User: How does an antibody grip a surface where acidic side chains, which favor water, crowd beside a small nonpolar patch? The target is an ASCH domain-containing protein from unclassified Candidatus Gracilibacteria.

Target: MRTYLLNVQEPYKTFILNGEKTFEGRLNKGKFAEMKVGDFLKLENTREKFEIISKNIFANFSKMMENLGFEKVIPDAESIDDAVNNVYYKFYSPEDEKKFGVVAIEIKKI

Starting antibody Fv: VH: QVQLQESGPGLVKPSETLSLTCTVSGGSINFKYVLWTWIRQSPGKGLEWIGHITYSGKTAYNPSLKSRLTISIDTSKTQFSLKLSSVTAADTAIYYCVRIRLYRGYDIWGQGTMVTVSS VL: DIQMTQSPSSLSASVGDRVTITCQASQDISKYRNWYQQKPGKAPKLLIYDINKLQTGVPSRFSGSGSGTDFTFTISSLQPEDIATYFCQHFDPDGAAFGGGTKVEIK

Modelled complex:
């Protein structure tokens, strides 16, 4: 079992800490491709620890949110299109999304 | 798209209650990451936050107005409202209703309605 | 109760000049600091949110910065269409406040 340290931007860090955001979505590469169910997450500058309880891979962010419910991923989004265009595409290019796909990590506070 | 429209009397007598309604169209009033807000602007003054209300009815009020102020929300009518009692000439202003989106830069403003307090 | 002190109250500059407006909060709230533009007869328009984030469709000549109680709004190269009054704002679920405004004119 491994513990990963994540840097998550506000307000999504607060949403994770208060339990409104239960899925973390990222490109399926690097440490996010390596994470396994049963591993742990710790957020930078916090004391809380989370267990990874599911991991799912999708072709893109839109499909991820269709399957999971966008409210559990981006709680302040009004729609899937809002979350993709105004949140995810500010951090990731559509080209990288196509190249790597996306991974959704379900987390539970310990 | 979401639109906001203020309605109410344009003229209110001193000591009476100013009452305004904001009608929200083209979207839900139940979205929890917004503040349903009243802001006013008087001639020669800047913008003044009056107060706001959430979909669940939680309020925050400008301390200078709090004793005279009630903001309410009616989710079934997709409306929120302002009542300001015991008005004076100092309450003469353009009143705006505003949807302020928490965490995102995404305000939606009504057109504004002029309210004059005069005998 | 958060007070916002904005300066200057007015300024006059030439097209192409760099313009800087400052705002000071009475308490250290490092988030939820916005900048609005208001043209005569119009409702205010959000330009910068959360200190330094540019609203969609706003030209890149507009920027914001700051931390703690002090934050600034900059127009890197003033254009004729930038004649307006600019307001800083703090807001959160517990309250909001605006600065007194800065009227920007062309020389």
């Amino acid at each position: 079992m491994r513990t990963y340290l994540l840097n998550v931007q506000e307000p999504y860090k607060t949403f994770i800490l208060n339990g409104e955001k239960t899925f973390e979505g990222r490109l399926n590469k690097g440490k996010f491709a390596e994470m396994k169910v049963g591993d742990f997450l710790k957020l930078e500058n916090t004391r809380e620890k989370f267990e990874i309880i599911s991991k799912n891979i999708f072709a893109n962010f839109s499909k991820m949110m269709e399957n999971l419910g966008f409210e559990k991923v981006i709680p302040d989004a009004e729609s899937i299109d809002d979350a993709v265009n105004n949140v995810y595409y500010k951090f990731y290019s559509p080209e990288d999304e196509k190249k790597f796909g996306v991974v959704a990590i379900e987390i539970k506070k310990i | 798209q979401v639109q906001l429209q203020e309605s109410g009397p344009g003229l209110v007598k001193p000591s009476e209650t100013l009452s305004l309604t904001c009608t929200v169209s083209g979207g839900s009033i139940n979205f929890k990451y917004v503040l349903w807000t009243w802001i006013r602007q008087s001639p020669g003054k800047g913008l003044e936050w009056i107060g706001h209300i959430t979909y669940s009815g939680k309020t925050a009020y400008n301390p200078s107005l709090k004793s005279r102020l009630t903001i309410s929300i009616d989710t079934s009518k997709t409306q929120f409202s302002l009542k300001l009692s015991s008005v004076t000439a100092a309450d003469t202003a353009i009143y705006y209703c505003v949807r302020i989106r928490l965490y995102r830069g995404y305000d939606i403003w009504g057109q504004g309605t002029m309210v004059t307090v005069s005998s | 109760d958060i007070q916002m002190t904005q300066s200057p109250s007015s300024l006059s500059a030439s097209v192409g000049d760099r313009v800087t407006i400052t705002c000071q909060a009475s308490q250290d709230i490092s988030k939820y600091r916005n900048w609005y533009q208001q043209k005569p007869g119009k409702a205010p328009k959000l330009l910068i949110y959360d200190i330094n984030k540019l609203q969609t469709g706003v030209p890149s000549r507009f920027s914001g910065s700051g931390s703690g109680t002090d934050f600034t709004f900059t127009i890197s190269s003033l254009q004729p269409e930038d004649i307006a009054t600019y307001f800083c704002q703090h807001f959160d679920p517990d309250g909001a406040a605006f600065g007194g405004g800065t009227k920007v004119e062309i020389k």

Reply: Burying a carboxylate generally costs energy unless a positive charge or hydrogen bond compensates. Here the target presents E20, D76, E78 and D82 alongside nonpolar P11, F15 and P75. All structures and outcomes here are computed, and none is confirmed by experiment.

H: and L: mark the antibody's heavy and light chains, target residues have no prefix, and numbering is sequential along each chain. Each design is compared with the reference, the best so far, initially the starting Fv.

User: What does H:Y33I + H:R99F + H:R101I do?

Reply: H:Y33 lies against F15, P75 and D76 and hydrogen-bonds to E20. Both arginines form salt bridges with E78, and H:R101 also engages D82 and the D76 backbone. The modelled interaction gets far weaker, with no reliable placement of the antibody. Losing polar partners for the acids is a plausible cause.

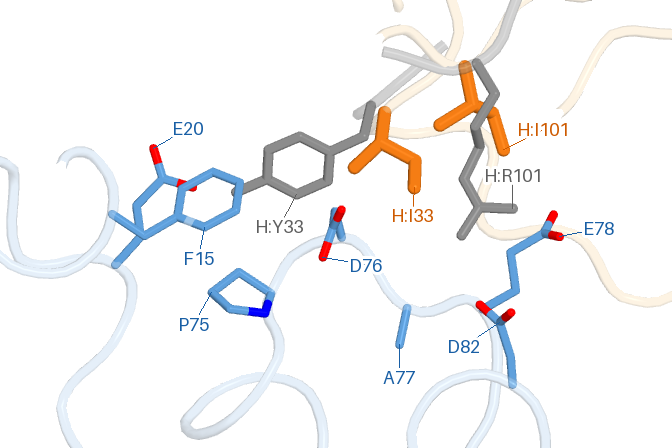
H:Y33I and H:R101I overlaid on the reference pose, with old side chains gray, new ones orange, and target residues including E20, D76 and E78 blue. In every panel, a dashed line is a polar contact in that particular model; the text counts only contacts that most of the models share.

User: And H:Y103W?

Reply: H:Y103, in CDR-H3, rests on P11 and F15. The replacement is expected to reduce affinity. Its new contacts are uncertain, but tryptophan may be the wrong shape for this patch.

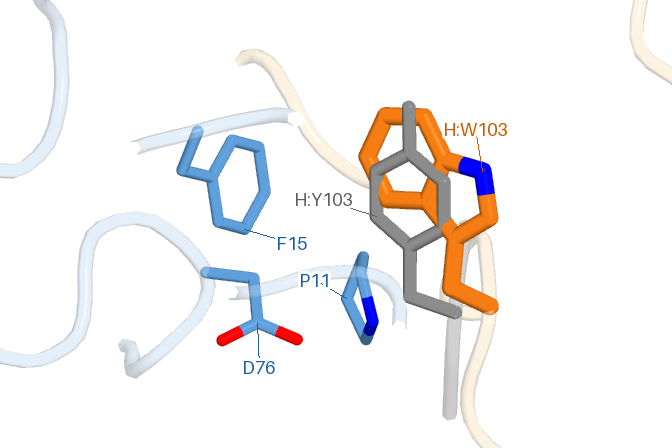
H:Y103W beside target P11, F15 and D76.

User: What about H:R101L + H:R104Q + L:Y49A?

Reply: H:R101 pairs with E78 and D82, H:R104 pairs with D76 and D82, and framework residue L:Y49 hydrogen-bonds to K90. The modelled interface deteriorates sharply, and no dependable pose emerges. Removing positive charge from the acidic cluster probably contributes, though the replacements cannot be separated.

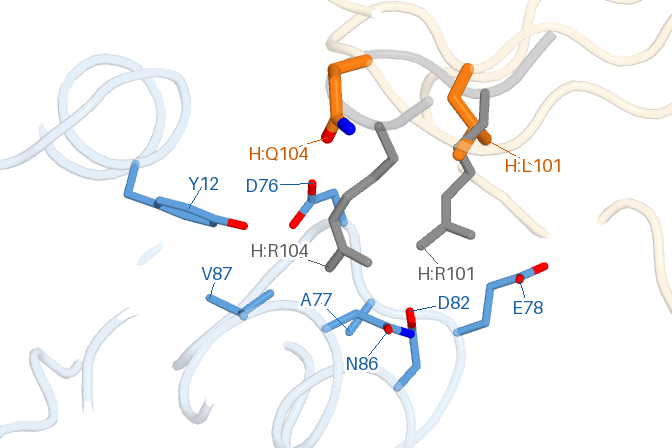
H:R101L and H:R104Q overlaid on the reference pose near target D76, E78 and D82.

User: How does H:F31I + H:Y103S + H:R104T fare?

Reply: H:F31, in CDR-H1, covers D76, A77 and E78, while H:Y103 meets the nonpolar patch and H:R104 the acids. The combination is predicted to be damaging. The geometry is unresolved, but lost aromatic surface and lost charge could both matter.

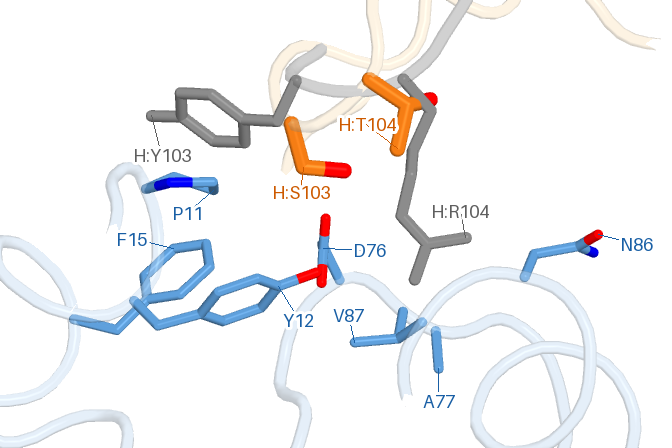
H:Y103S and H:R104T overlaid on the reference pose near target P11, F15 and D76.

User: What happens with H:F31P?

Reply: This removes the ring lying along D76, A77 and E78. It is predicted to be tolerated, with essentially no change, and the reference stays. Proline only grazes E78, suggesting that the phenylalanine's contacts add little.

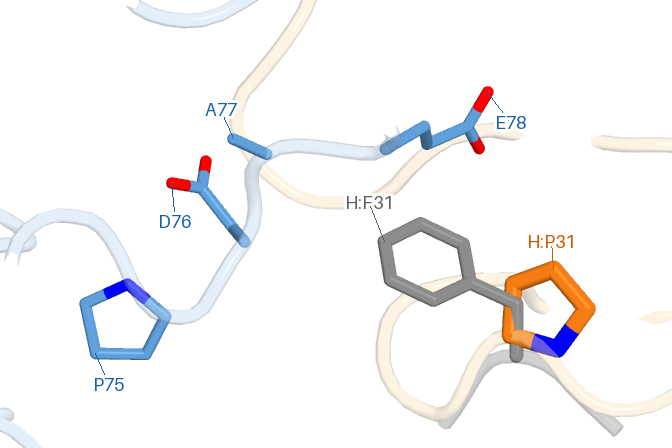
H:F31P beside target D76, A77 and E78.

User: And H:F31A + H:Y103N + H:R104H?

Reply: The original residues touch the loop around A77, the P11 and F15 patch, and D76 and D82, respectively. The modelled interaction gets weaker, leaving no trustworthy contacts to inspect. Histidine, shorter and mostly neutral, may substitute poorly for arginine, and asparagine offers little nonpolar surface.

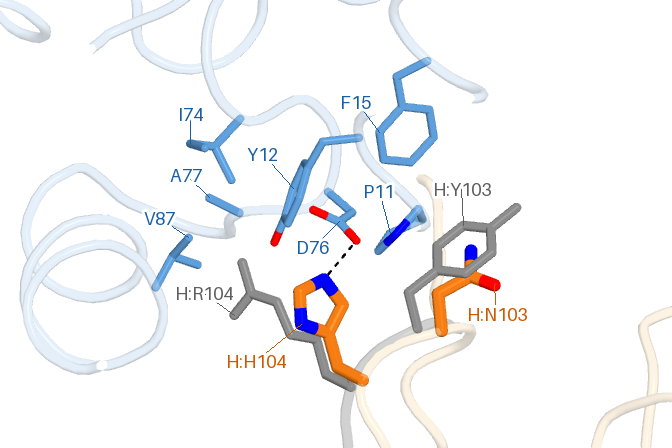
H:Y103N and H:R104H near target P11, F15 and D76.

User: What follows from H:Y33F + H:L102F + H:Y103K?

Reply: H:Y33 offers its hydroxyl to E20, H:L102 just brushes D76, and H:Y103 covers P11 and F15. This design is expected to reduce affinity greatly. With its placement in doubt, the missing hydroxyl, the added bulk and a charge facing the nonpolar patch all remain possible causes.

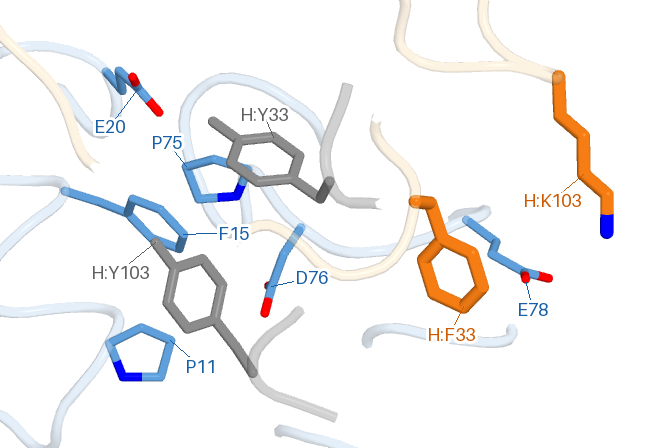
H:Y33F and H:Y103K near target P11, F15 and E20.

User: What about H:R99E?

Reply: H:R99, at the base of CDR-H3, forms a salt bridge with E78. The modelled interface deteriorates. The glutamate cannot be positioned reliably, but reversing the charge likely exchanges attraction for repulsion.

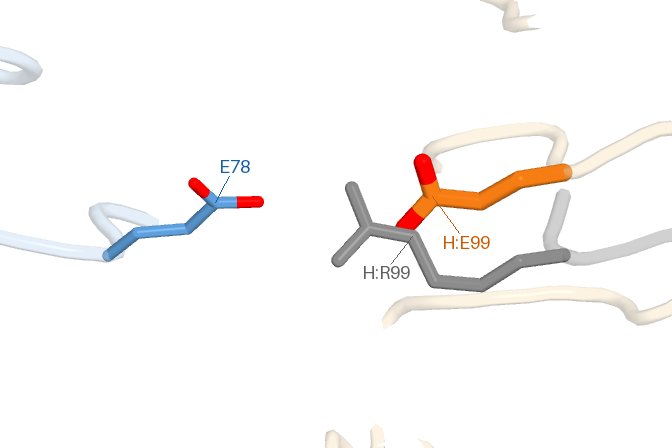
H:R99E beside target E78.

User: And H:Y33N?

Reply: This CDR-H1 tyrosine sits against F15, P75 and D76 while reaching E20. The replacement is predicted to be damaging, and the pose is uncertain. Asparagine can hydrogen-bond, but probably lacks the reach and broad face to do both jobs.

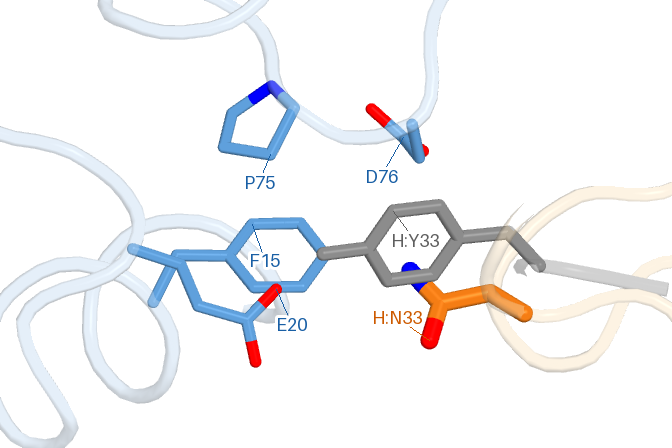
H:Y33N overlaid on the reference pose near target F15, E20, P75 and D76.

User: How does H:Y103M compare?

Reply: The tyrosine ring contacts P11 and F15. With methionine, the modelled interaction gets weaker and no clear arrangement emerges. Taken with tryptophan, this suggests that hydrophobicity alone is insufficient here.

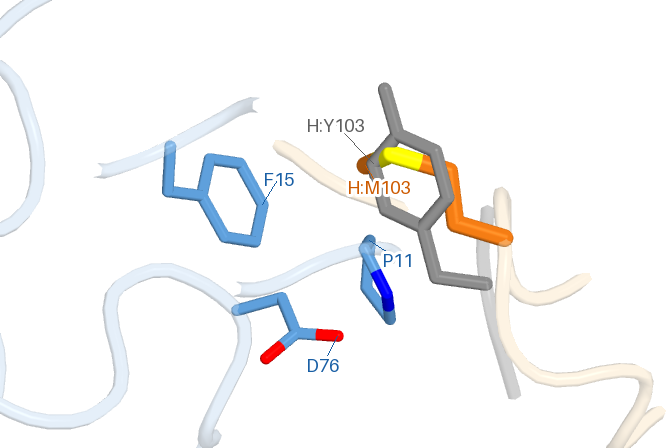
H:Y103M beside target P11, F15 and D76.

User: What does H:Y33R + H:R101M + L:K31D do?

Reply: H:Y33 spans F15, P75, D76 and E20, H:R101 engages D76, E78 and D82, and L:K31 in CDR-L1 skims E10. The set is predicted to be severely damaging. New contacts cannot be assigned, but the added arginine apparently fails to offset the loss of a ring and of positive charges elsewhere.

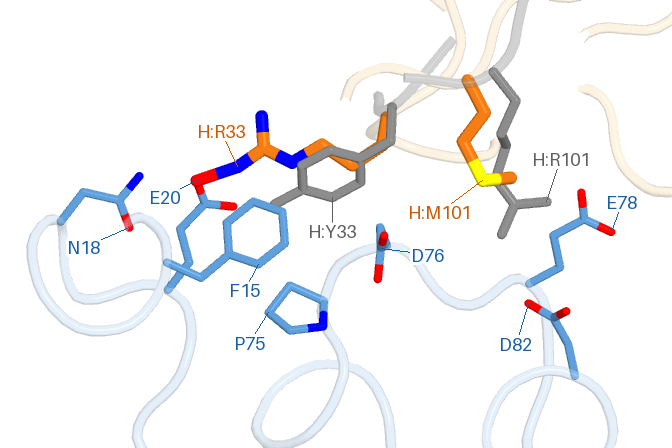
H:Y33R and H:R101M near target F15, E20, E78 and D82.

User: And H:Y106A?

Reply: H:Y106, in CDR-H3, has no persistent contact with the target. The modelled interaction gets much stronger, and this design becomes the reference. Alanine has no consistent target contact either, but L:T56 gains a hydrogen bond to N86, and H:D107 now sits near E78, a potentially repulsive pairing. Removing bulk may let the loop or the paired domains settle differently, though the contacts alone do not explain so large a gain.

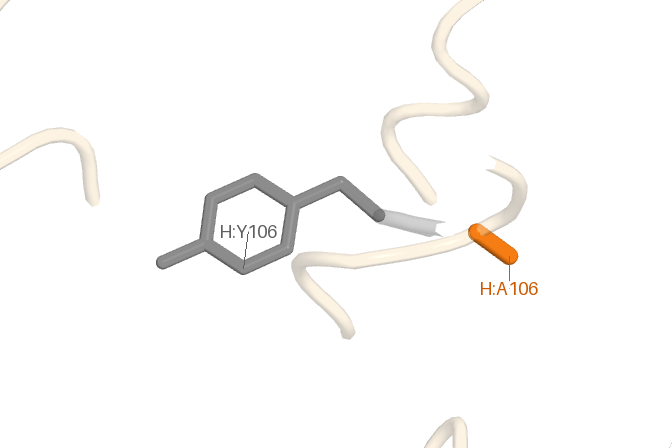
H:Y106A, with no target residue close enough to draw.

User: What about H:V34A + L:K31N + L:G95Y?

Reply: These lie in CDR-H1, CDR-L1 and CDR-L3, and none consistently touches the target in the current reference. The modelled interface improves, so all three join H:Y106A in the new reference. The new residues make no regular target contact, and H:R101 loses its packing against E78 while keeping the salt bridge. The contacts offer no explanation, and no single replacement can take the credit.

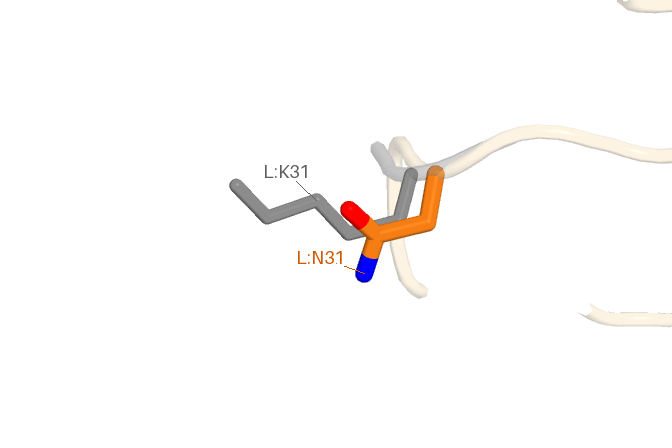
L:K31N, with no target residue close enough to draw.

User: How does H:Y103V fare?

Reply: H:Y103 now rests against D76 as well as P11 and F15. The replacement is expected to reduce affinity sharply. Valine retains only P11, so it seems too short to span the patch.

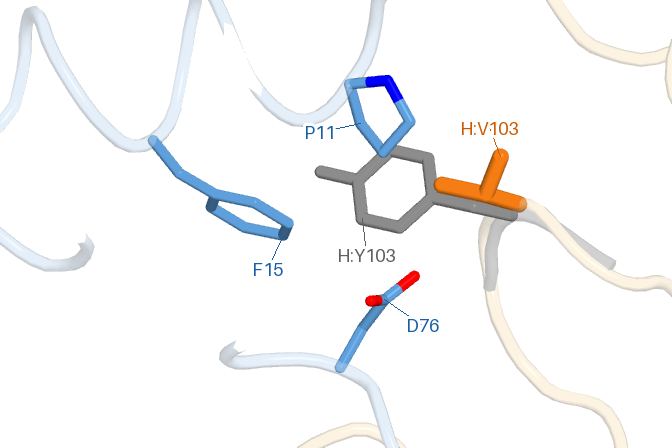
H:Y103V beside target P11, F15 and D76.

User: And L:Y32M?

Reply: L:Y32, in CDR-L1, makes glancing contact with P11. The modelled interface is about as good as before, and the reference stays. Methionine has no lasting target contact, suggesting that this light touch is dispensable.

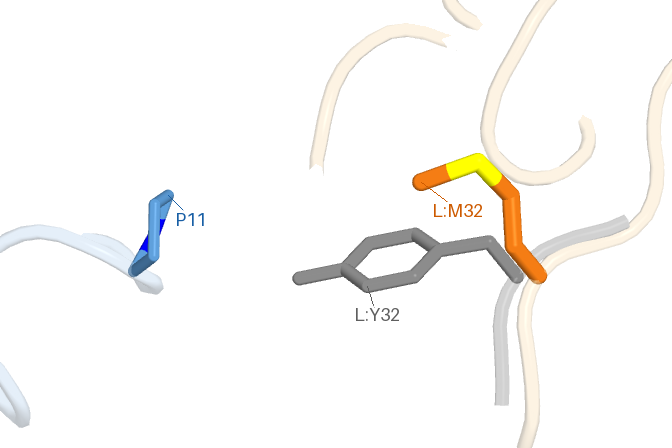
L:Y32M beside target P11.

User: Which design is best overall?

Reply: The one carrying H:V34A + H:Y106A + L:K31N + L:G95Y. Its modelled interaction is far stronger than the starting Fv's, with moderate confidence in the predicted interface.

Its sequence: VH: QVQLQESGPGLVKPSETLSLTCTVSGGSINFKYALWTWIRQSPGKGLEWIGHITYSGKTAYNPSLKSRLTISIDTSKTQFSLKLSSVTAADTAIYYCVRIRLYRGADIWGQGTMVTVSS VL: DIQMTQSPSSLSASVGDRVTITCQASQDISNYRNWYQQKPGKAPKLLIYDINKLQTGVPSRFSGSGSGTDFTFTISSLQPEDIATYFCQHFDPDYAAFGGGTKVEIK

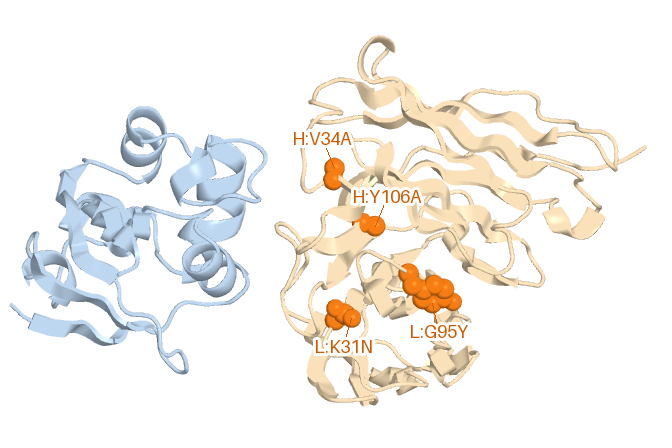
The whole final complex, with the target pale blue, the binder pale orange, and side chains differing from the start as orange spheres.

User: What does this target want from a binder?

Reply: The predictions favor long, positive side chains facing the acids: H:R99 at E78, H:R101 at E78 and D82, and H:R104 at D76 and D82. Only H:R99 is replaced alone, so the case for the others rests on combinations. H:K32 pairs with E20, L:T56 hydrogen-bonds to N86 and the L:L54 backbone to K90, but those positions are untested.

They also favor tyrosine at H:Y33, which combines ring packing with a hydrogen bond to E20, and at H:Y103, where tryptophan, methionine and valine all fall short. H:F31 and L:Y32 appear more permissive. Away from direct contact, a small alanine in place of H:Y106 gives the largest predicted gain, and H:V34A + L:K31N + L:G95Y helps as a group. The predictions argue against neutralizing or reversing the arginines' charge, and against trading either central tyrosine for a side chain of another shape.